Computed redesign of a minibinder against DinB

The target is damage-inducible protein DinB from Bacteroidota, shown here as a sequence that may be only one domain of it.

Target sequence: MLAAIIIKELKEEIATSSKMLAIVPADKLDWQPHPKSMSLGKLAGHIAEIHGWFKFCIDVEEVDFGLQPWETPKATDGAGFANIAKAFSEDSLKSLSETDDDTYLNKRWVMKYHGQLIMDFSKYEAIRHCMSQLIHHRAQLGVFLRLLDIPIPGSYGPSADEM
Starting binder sequence: SEAAEEVAEELKERAEEEDLDSEEAAELAKELAKEYGYEDDEVSVLVAKARDDDGDDDIEAYQVVLSFVDEDGYYRFTFKYRAKKKHH

Both the complexes and the binding outcomes described here come from computation, with model-built interfaces being scored, and nothing was measured.

Trial 1. The mutations are Ala26Tyr, on the binder's second helix, and Lys49Gly, on its first strand. It is binding to the target that is assessed for this double variant, and it is predicted to bind far less strongly than the starting design, which stays the working design. Ala26 rests on the target's Gln68, while Lys49 pairs backbone to backbone with Glu61 and Glu62 and forms a salt bridge with Glu62. The variant has no reliably modelled pose, so its contacts cannot be compared. Glycine does remove the charge that answers Glu62, which may contribute.

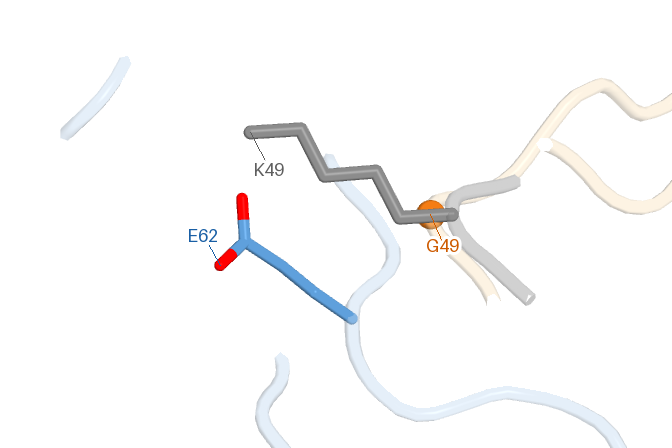
Close-up of Lys49Gly with the target's Glu62; the old side chain is gray, the new one orange and the target residue blue. Dashes in these pictures mark polar contacts in a single prediction; the description keeps to bonds found in a majority of the models.

Trial 2. The binder is altered by Asp41Trp, in a loop, and Leu46Met, on strand 1. Its predicted grip on the target is thereby greatly loosened, and the working design is unchanged. Asp41 makes a salt bridge with the target's Lys74 and a hydrogen bond to it through its own backbone; Trp41 only grazes that lysine. Met46 keeps Phe56, Val63, Phe65 and Trp70 but loses Gln68. Losing a negative charge opposite Lys74 is a likely part of the cost, though the two mutations are not separated.

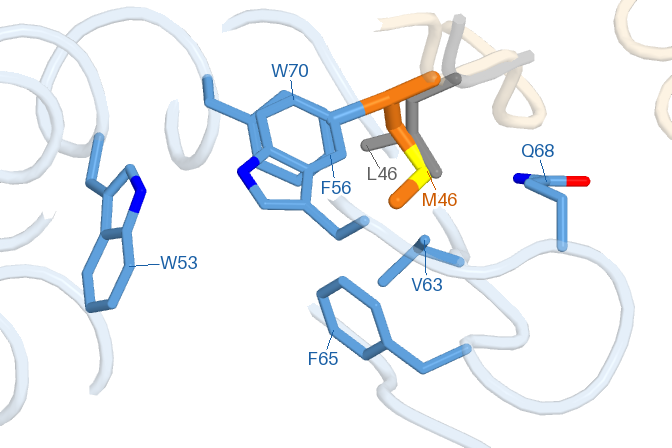
Close-up of Leu46Met with the target's Trp53, Phe56, Val63, Phe65, Gln68 and Trp70.

Trial 3. Engineered into the working design, Val69Gln on strand 2 and Arg76Asp on strand 3 are together predicted to tighten binding to the target, and both are carried forward. Val69 touches only Lys74. The side chain of Gln69 hydrogen-bonds to the backbone of Thr72 and Lys74 and also contacts Pro73. Asp76 still lies against Phe88, as Arg76 did, but now sits near Asp91, a like charge. The gain therefore probably owes something to glutamine's polar side chain meeting exposed backbone, although the pair was tested only together.

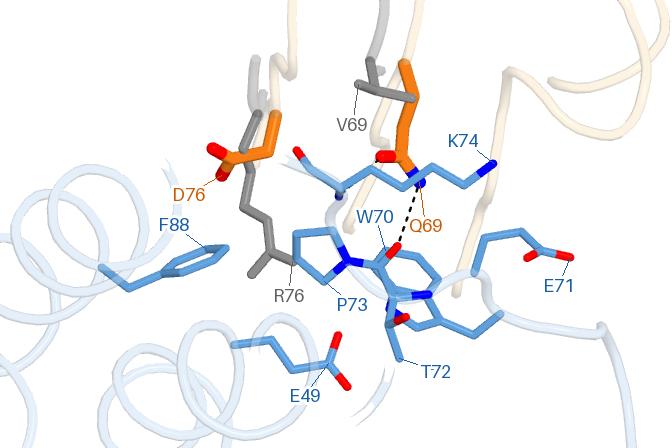
Close-up of Val69Gln and Arg76Asp with target residues including Thr72, Pro73, Lys74 and Phe88.

Trial 4. Four mutations are combined: Ala50Met on strand 1, Arg51Gln in the loop after it, and Val65Ile and Gln69Ile on strand 2. As far as binding the target goes, the set is predicted to be strongly detrimental, so none is kept. Gln51 retains the backbone pairing with Asp59 but loses the arginine side chain's hydrogen bond to the backbone of Ile58, reaching Lys123 instead. Ile65 loses Trp70, and Ile69 keeps only Lys74. Met50 touches the target as lightly as Ala50 did. One plausible factor is that isoleucine cannot replace glutamine's hydrogen bonds at position 69.

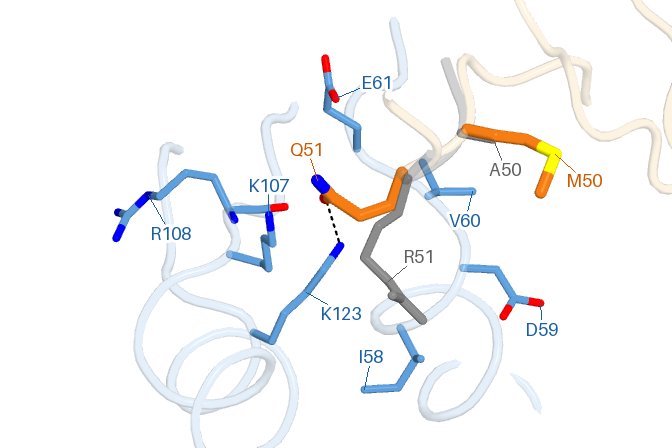
Close-up of Arg51Gln and Ala50Met with target residues including Ile58, Asp59, Glu61, Lys107 and Lys123.

Trial 5. The mutations are Val45Trp and Lys49Arg on strand 1, Arg51Ile in the loop, and Gln69Met on strand 2. It is binding to the target that is assessed for the variant carrying all four, and it is predicted to bind far less strongly than the working design, which stands. Arg49 keeps the backbone pairing and adds a salt bridge with Glu62, while Trp45 still makes only slight contact. Ile51 loses the hydrogen bond to the backbone of Ile58, and Met69 loses those to Thr72 and Lys74. The loss of polar side chains at 51 and 69 may outweigh the added salt bridge.

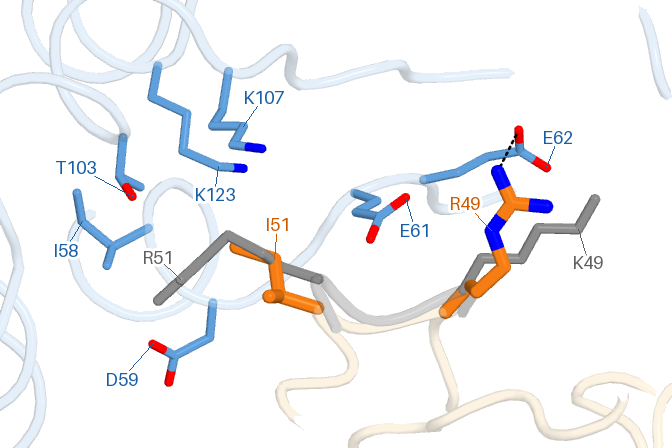
Close-up of Arg51Ile and Lys49Arg with target residues including Ile58, Asp59, Glu61 and Glu62.

Trial 6. The binder is altered by Lys30Met, on helix 2, and Ala48Gly, on strand 1. Its predicted grip on the target is kept about as it was, and the working design does not change. Position 30 has no steady contact with the target before or after. Ala48 sits against Val60 and Val63, whereas Gly48 merely brushes them and Glu62. Since alanine offers only a methyl group, there is probably little contact to lose here.

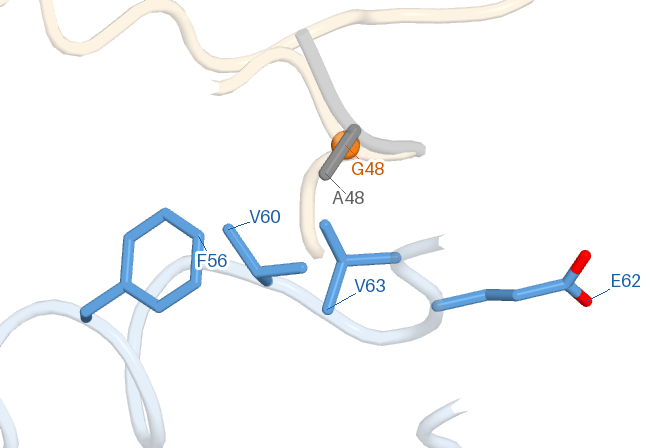
Close-up of Ala48Gly with the target's Phe56, Val60, Glu62 and Val63.

Trial 7. Engineered into the working design, Ala48Leu and Ala50Gly on strand 1, Asp53Ala in a loop and Ser67Pro on strand 2 are together predicted to loosen binding to the target severely, and they are dropped. No trustworthy pose results, so there are no new contacts to read. In the working design Ala48 lies against Val60 and Val63, while the other three residues make only slight contact. A bulky leucine at 48 may not fit, and proline can disturb a strand, but the trial cannot say which mutation does the damage.

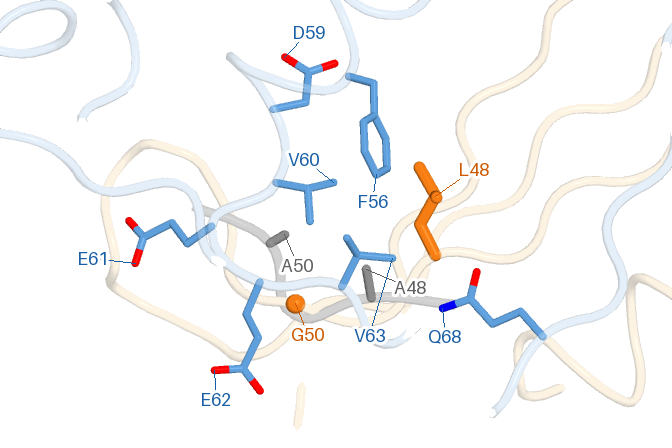
Close-up of Ala48Leu and Ala50Gly with target residues including Phe56, Asp59, Val60 and Val63.

Trial 8. The mutations are Leu46Phe and Lys49Ile, both on strand 1. As far as binding the target goes, the pair is predicted to be strongly detrimental, and the working design stays. Phe46 keeps every contact of Leu46, with Phe56, Val63, Phe65 and Trp70, and adds Gln68. Ile49 keeps the backbone pairing with Glu61 and Glu62 and still touches Glu62. What it lacks is a positive charge beside two acidic residues, a probable contributor to the loss.

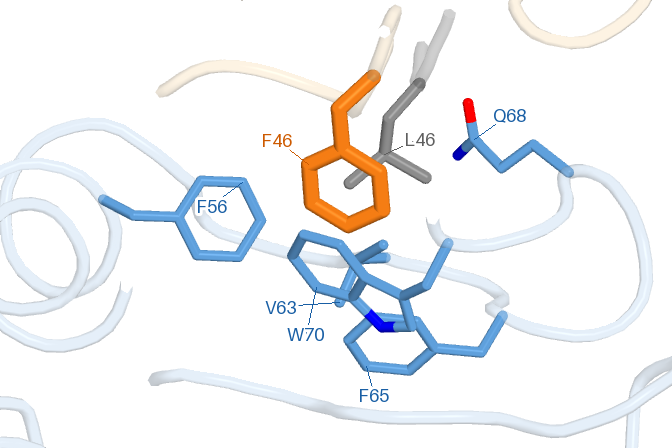
Close-up of Leu46Phe with the target's Phe56, Val63, Phe65, Gln68 and Trp70.

Trial 9. The mutations are Ala50Asp on strand 1 and Asp76Asn on strand 3. It is binding to the target that is assessed for the double variant, and it is predicted to bind far less strongly than the working design, which remains in place. Ala50 lightly touches Asp59, Val60 and Glu61, so Asp50 would bring a negative charge towards two others, a possible source of trouble. Asn76 would relieve the like charge near Asp91, yet no overall benefit appears. The modelled pose is too uncertain to show more.

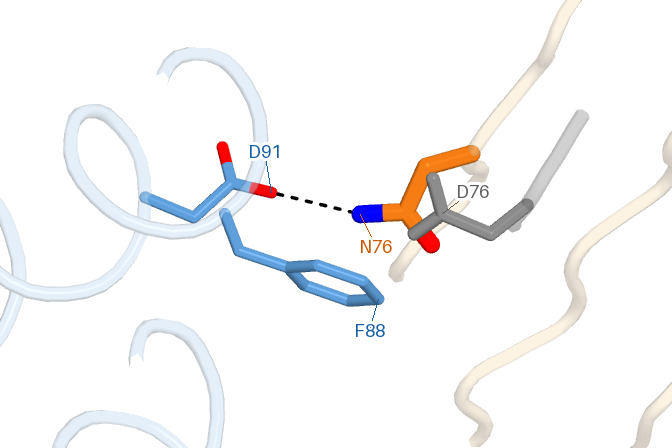
Close-up of Asp76Asn with the target's Phe88 and Asp91.

Trial 10. The binder is altered by Ala26Ile on helix 2, Ala48Gly on strand 1, Gln63Glu on strand 2 and Asp76His on strand 3. Its predicted grip on the target is thereby tightened, and all four mutations are carried forward. Ile26 reaches Leu67 as well as Gln68. Gly48 makes only slight contact. Glu63 gains a salt bridge with Lys55, despite lying near Asp59. His76 touches Ala87 and Phe88 and hydrogen-bonds to Asp91, where Asp76 had presented a like charge. The better match of charge at 63 and 76 is a reasonable explanation, but no single mutation can be credited.

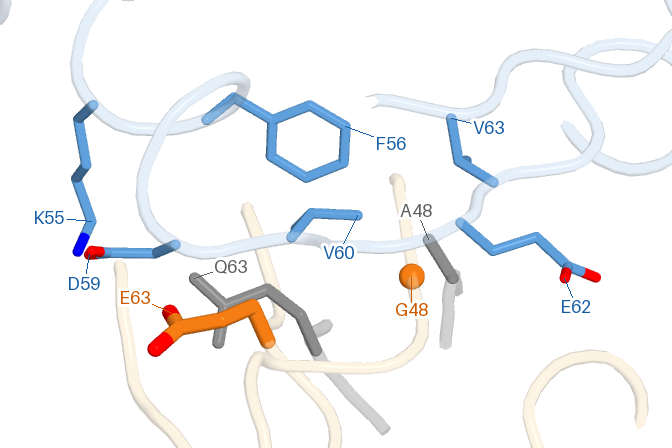
Close-up of Gln63Glu and Ala48Gly with target residues including Lys55, Asp59, Val60 and Val63.

Trial 11. Engineered into the working design, Lys30Met on helix 2 and Thr78Ile on strand 3 are together predicted to leave binding to the target about the same, and neither is adopted. Met30 now meets Pro69, and Ile78 touches Asp91 in addition to the Lys55 that Thr78 already contacts. Elsewhere, the salt bridges from Arg51 to Asp59 and from Glu63 to Lys55 disappear. New nonpolar contact may roughly offset lost charge pairing.

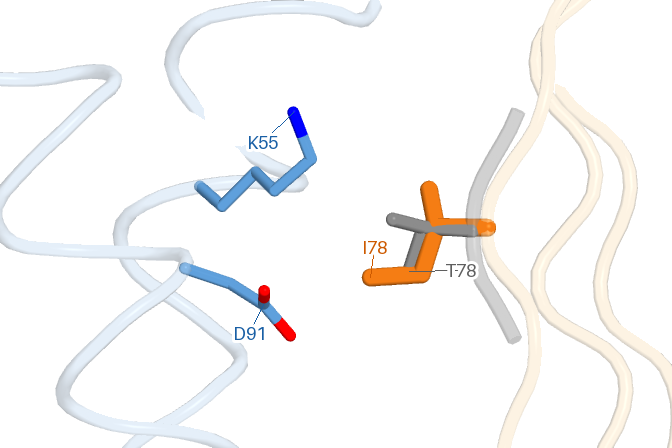
Close-up of Thr78Ile with the target's Lys55 and Asp91.

Trial 12. The mutations are Ser44Ala on strand 1 and Glu63Ala on strand 2. As far as binding the target goes, the pair is predicted to be detrimental, so the working design is retained. The side chain of Ser44 hydrogen-bonds to the backbone of Glu71; Ala44 still touches Trp70 and Glu71 but cannot make that bond. Ala63 loses the salt bridge with Lys55 and only skims Asp59 and Val60. Both replacements discard polar interactions, which probably accounts for some of the loss.

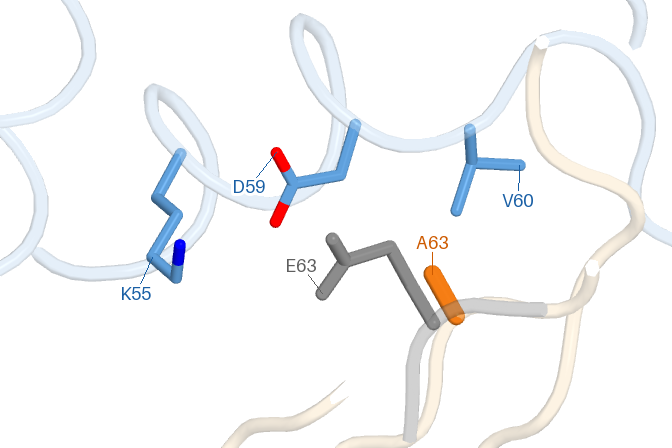
Close-up of Glu63Ala with the target's Lys55, Asp59 and Val60.

Trial 13. The mutations are Arg51Asp, in the loop, and Tyr74Glu, on strand 3. It is binding to the target that is assessed for this variant, and it is predicted to bind far less strongly than the working design, which is kept. Arg51 bonds to Ile58 and Asp59 and touches Glu61 and Thr103; Asp51 is left beside Glu61 with a like charge. Tyr74 lies against Pro73, Ile84 and Phe88, of which Glu74 keeps only Pro73. Negative charge suits neither an acidic patch nor a greasy one, a likely reason for the drop.

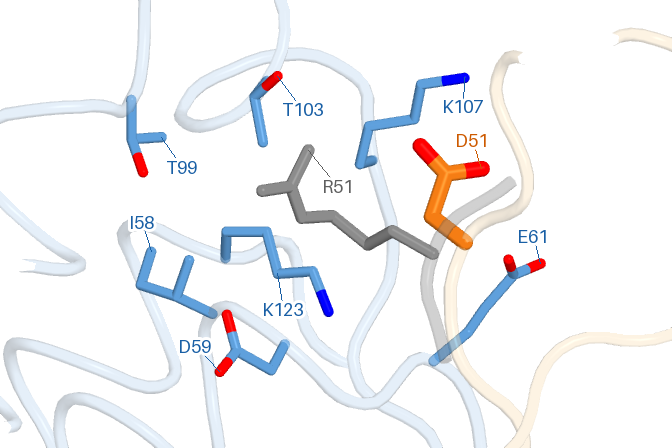
Close-up of Arg51Asp with target residues including Ile58, Asp59, Glu61 and Thr103.

Trial 14. The binder is altered by Tyr74Met and Thr78Lys, both on strand 3. Its predicted grip on the target is thereby greatly loosened, and the mutations are not kept. Met74 still meets Pro73 and Ile84 but loses Phe88. Lys78 touches Lys55, as Thr78 does, but now sets one positive charge near another. Arg51 also loses its side-chain bonds to Ile58 and Asp59. Losing the aromatic ring next to Phe88 may matter, though Lys78 is an equally possible culprit.

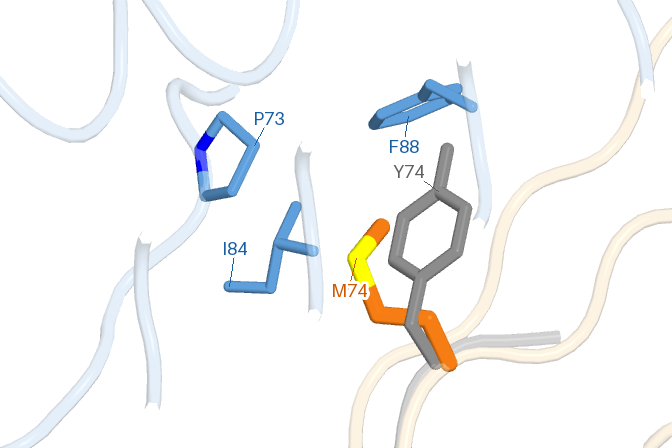
Close-up of Tyr74Met with the target's Pro73, Ile84 and Phe88, the old binder laid onto the new pose.

Trial 15. Engineered into the working design, Ser44Ile and Lys49Arg, both on strand 1, are together predicted to loosen binding to the target severely, and the working design stands. Arg49 keeps the backbone pairing and gains salt bridges with both Glu61 and Glu62. Ile44 still touches Trp70 and Glu71 but gives up the serine's hydrogen bond to the backbone of Glu71, while Val65 and Ser67 lose Trp70. Perhaps the larger isoleucine disturbs the contacts around that tryptophan.

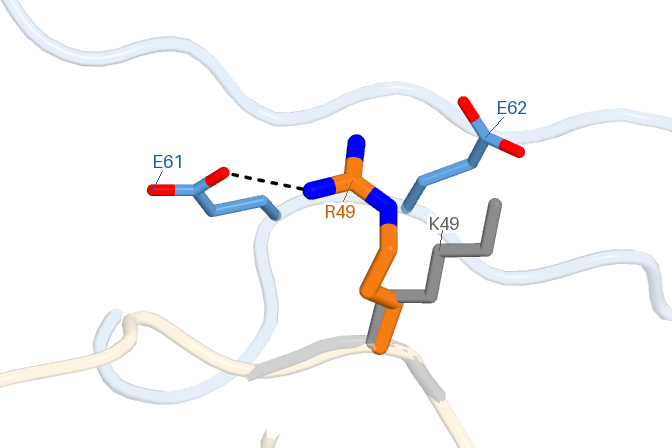
Close-up of Lys49Arg with the target's Glu61 and Glu62.

Trial 16. The mutations are Arg51Pro, in the loop, and His76Pro, on strand 3. As far as binding the target goes, the pair is predicted to be strongly detrimental, and it is discarded. Pro51 keeps only Glu61, losing the bonds to Ile58 and Asp59. Pro76 has no steady contact, so Ala87, Phe88 and the hydrogen bond to Asp91 are all given up. Proline has neither the charge of arginine nor the polar ring of histidine, which fits the loss at both sites.

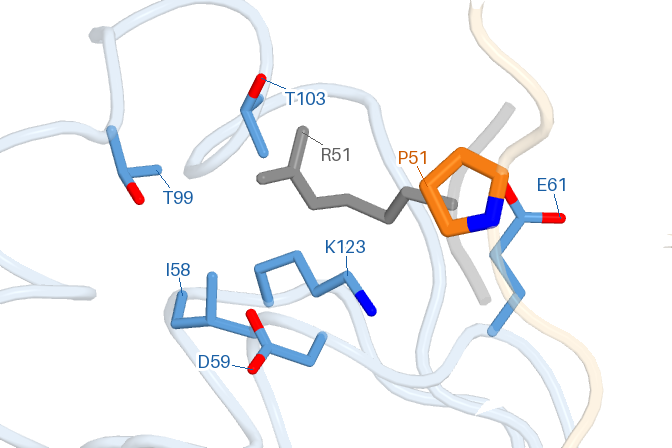
Close-up of Arg51Pro with target residues including Ile58, Asp59, Glu61 and Thr103.

Trial 17. The mutations are Ala33Gly on helix 2 and Asp70Glu on strand 2. It is binding to the target that is assessed for this variant, and it is predicted to bind more strongly than the working design, so both mutations are carried forward. Neither position has steady contact with the target, before or after. Asp41 gains contact with Glu71, while Arg51 loses its side-chain bonds to Ile58 and Asp59. These contacts do not explain the improvement.

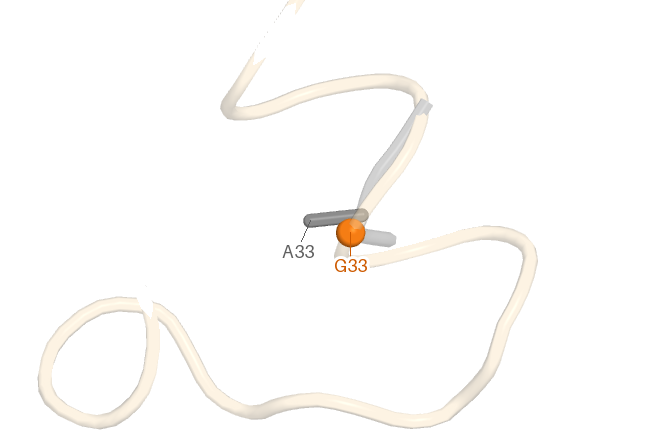
Close-up of Ala33Gly, with no target residue close enough to be drawn.

The design from trial 17 is the overall best, and it is predicted to bind far more strongly than the starting design. It carries Ala26Ile, Ala33Gly, Ala48Gly, Gln63Glu, Val69Gln, Asp70Glu and Arg76His.

Final binder sequence: SEAAEEVAEELKERAEEEDLDSEEAIELAKELGKEYGYEDDEVSVLVGKARDDDGDDDIEAYEVVLSFQEEDGYYHFTFKYRAKKKHH

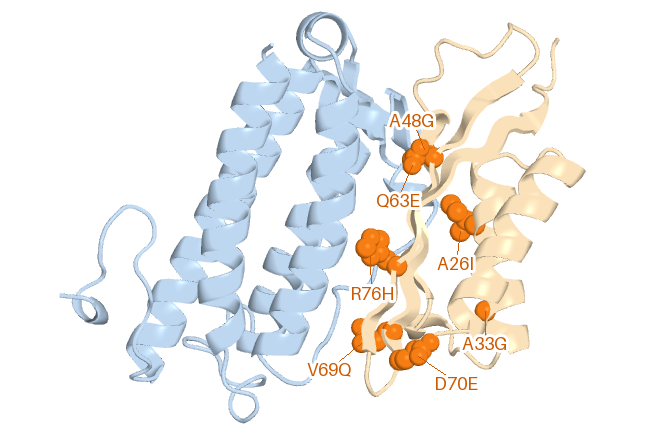
The whole final complex, with the target pale blue, the binder pale orange and the side chains that differ from the start shown as orange spheres.

What this target wants from a binder, as far as the predictions go, is a nonpolar center with well-matched polar contacts around it. Every trial combined mutations, so these lessons remain tentative. At the center, the predictions favor leucine at 46 and valine at 65, against the target's Phe56 and Trp70, and tyrosine at 74, against Pro73, Ile84 and Phe88. At 26, isoleucine belongs to an improving set, whereas tyrosine appears in a failing one. Position 48 tolerates glycine, while leucine there is suspect.

Around that center, small, polar Ser44 and the side chain of Gln69 both reach target backbone, and the nonpolar replacements tried at either site all sit in weaker variants. Glutamate at 63 suits Lys55, and histidine at 76 suits Phe88 and Asp91. Lysine at 49 and arginine at 51 face an acidic stretch, Asp59 to Glu62, and no variant that replaces either is predicted to improve. Even arginine at 49, which adds salt bridges, appears only in losing combinations, so more charge pairing is no guarantee. The things to avoid are added negative charge near that stretch, proline at 51 or 76, and the loss of the aromatic ring at 74. Finally, trial 17 is a reminder that residues away from the interface can accompany a predicted gain that contacts alone do not explain.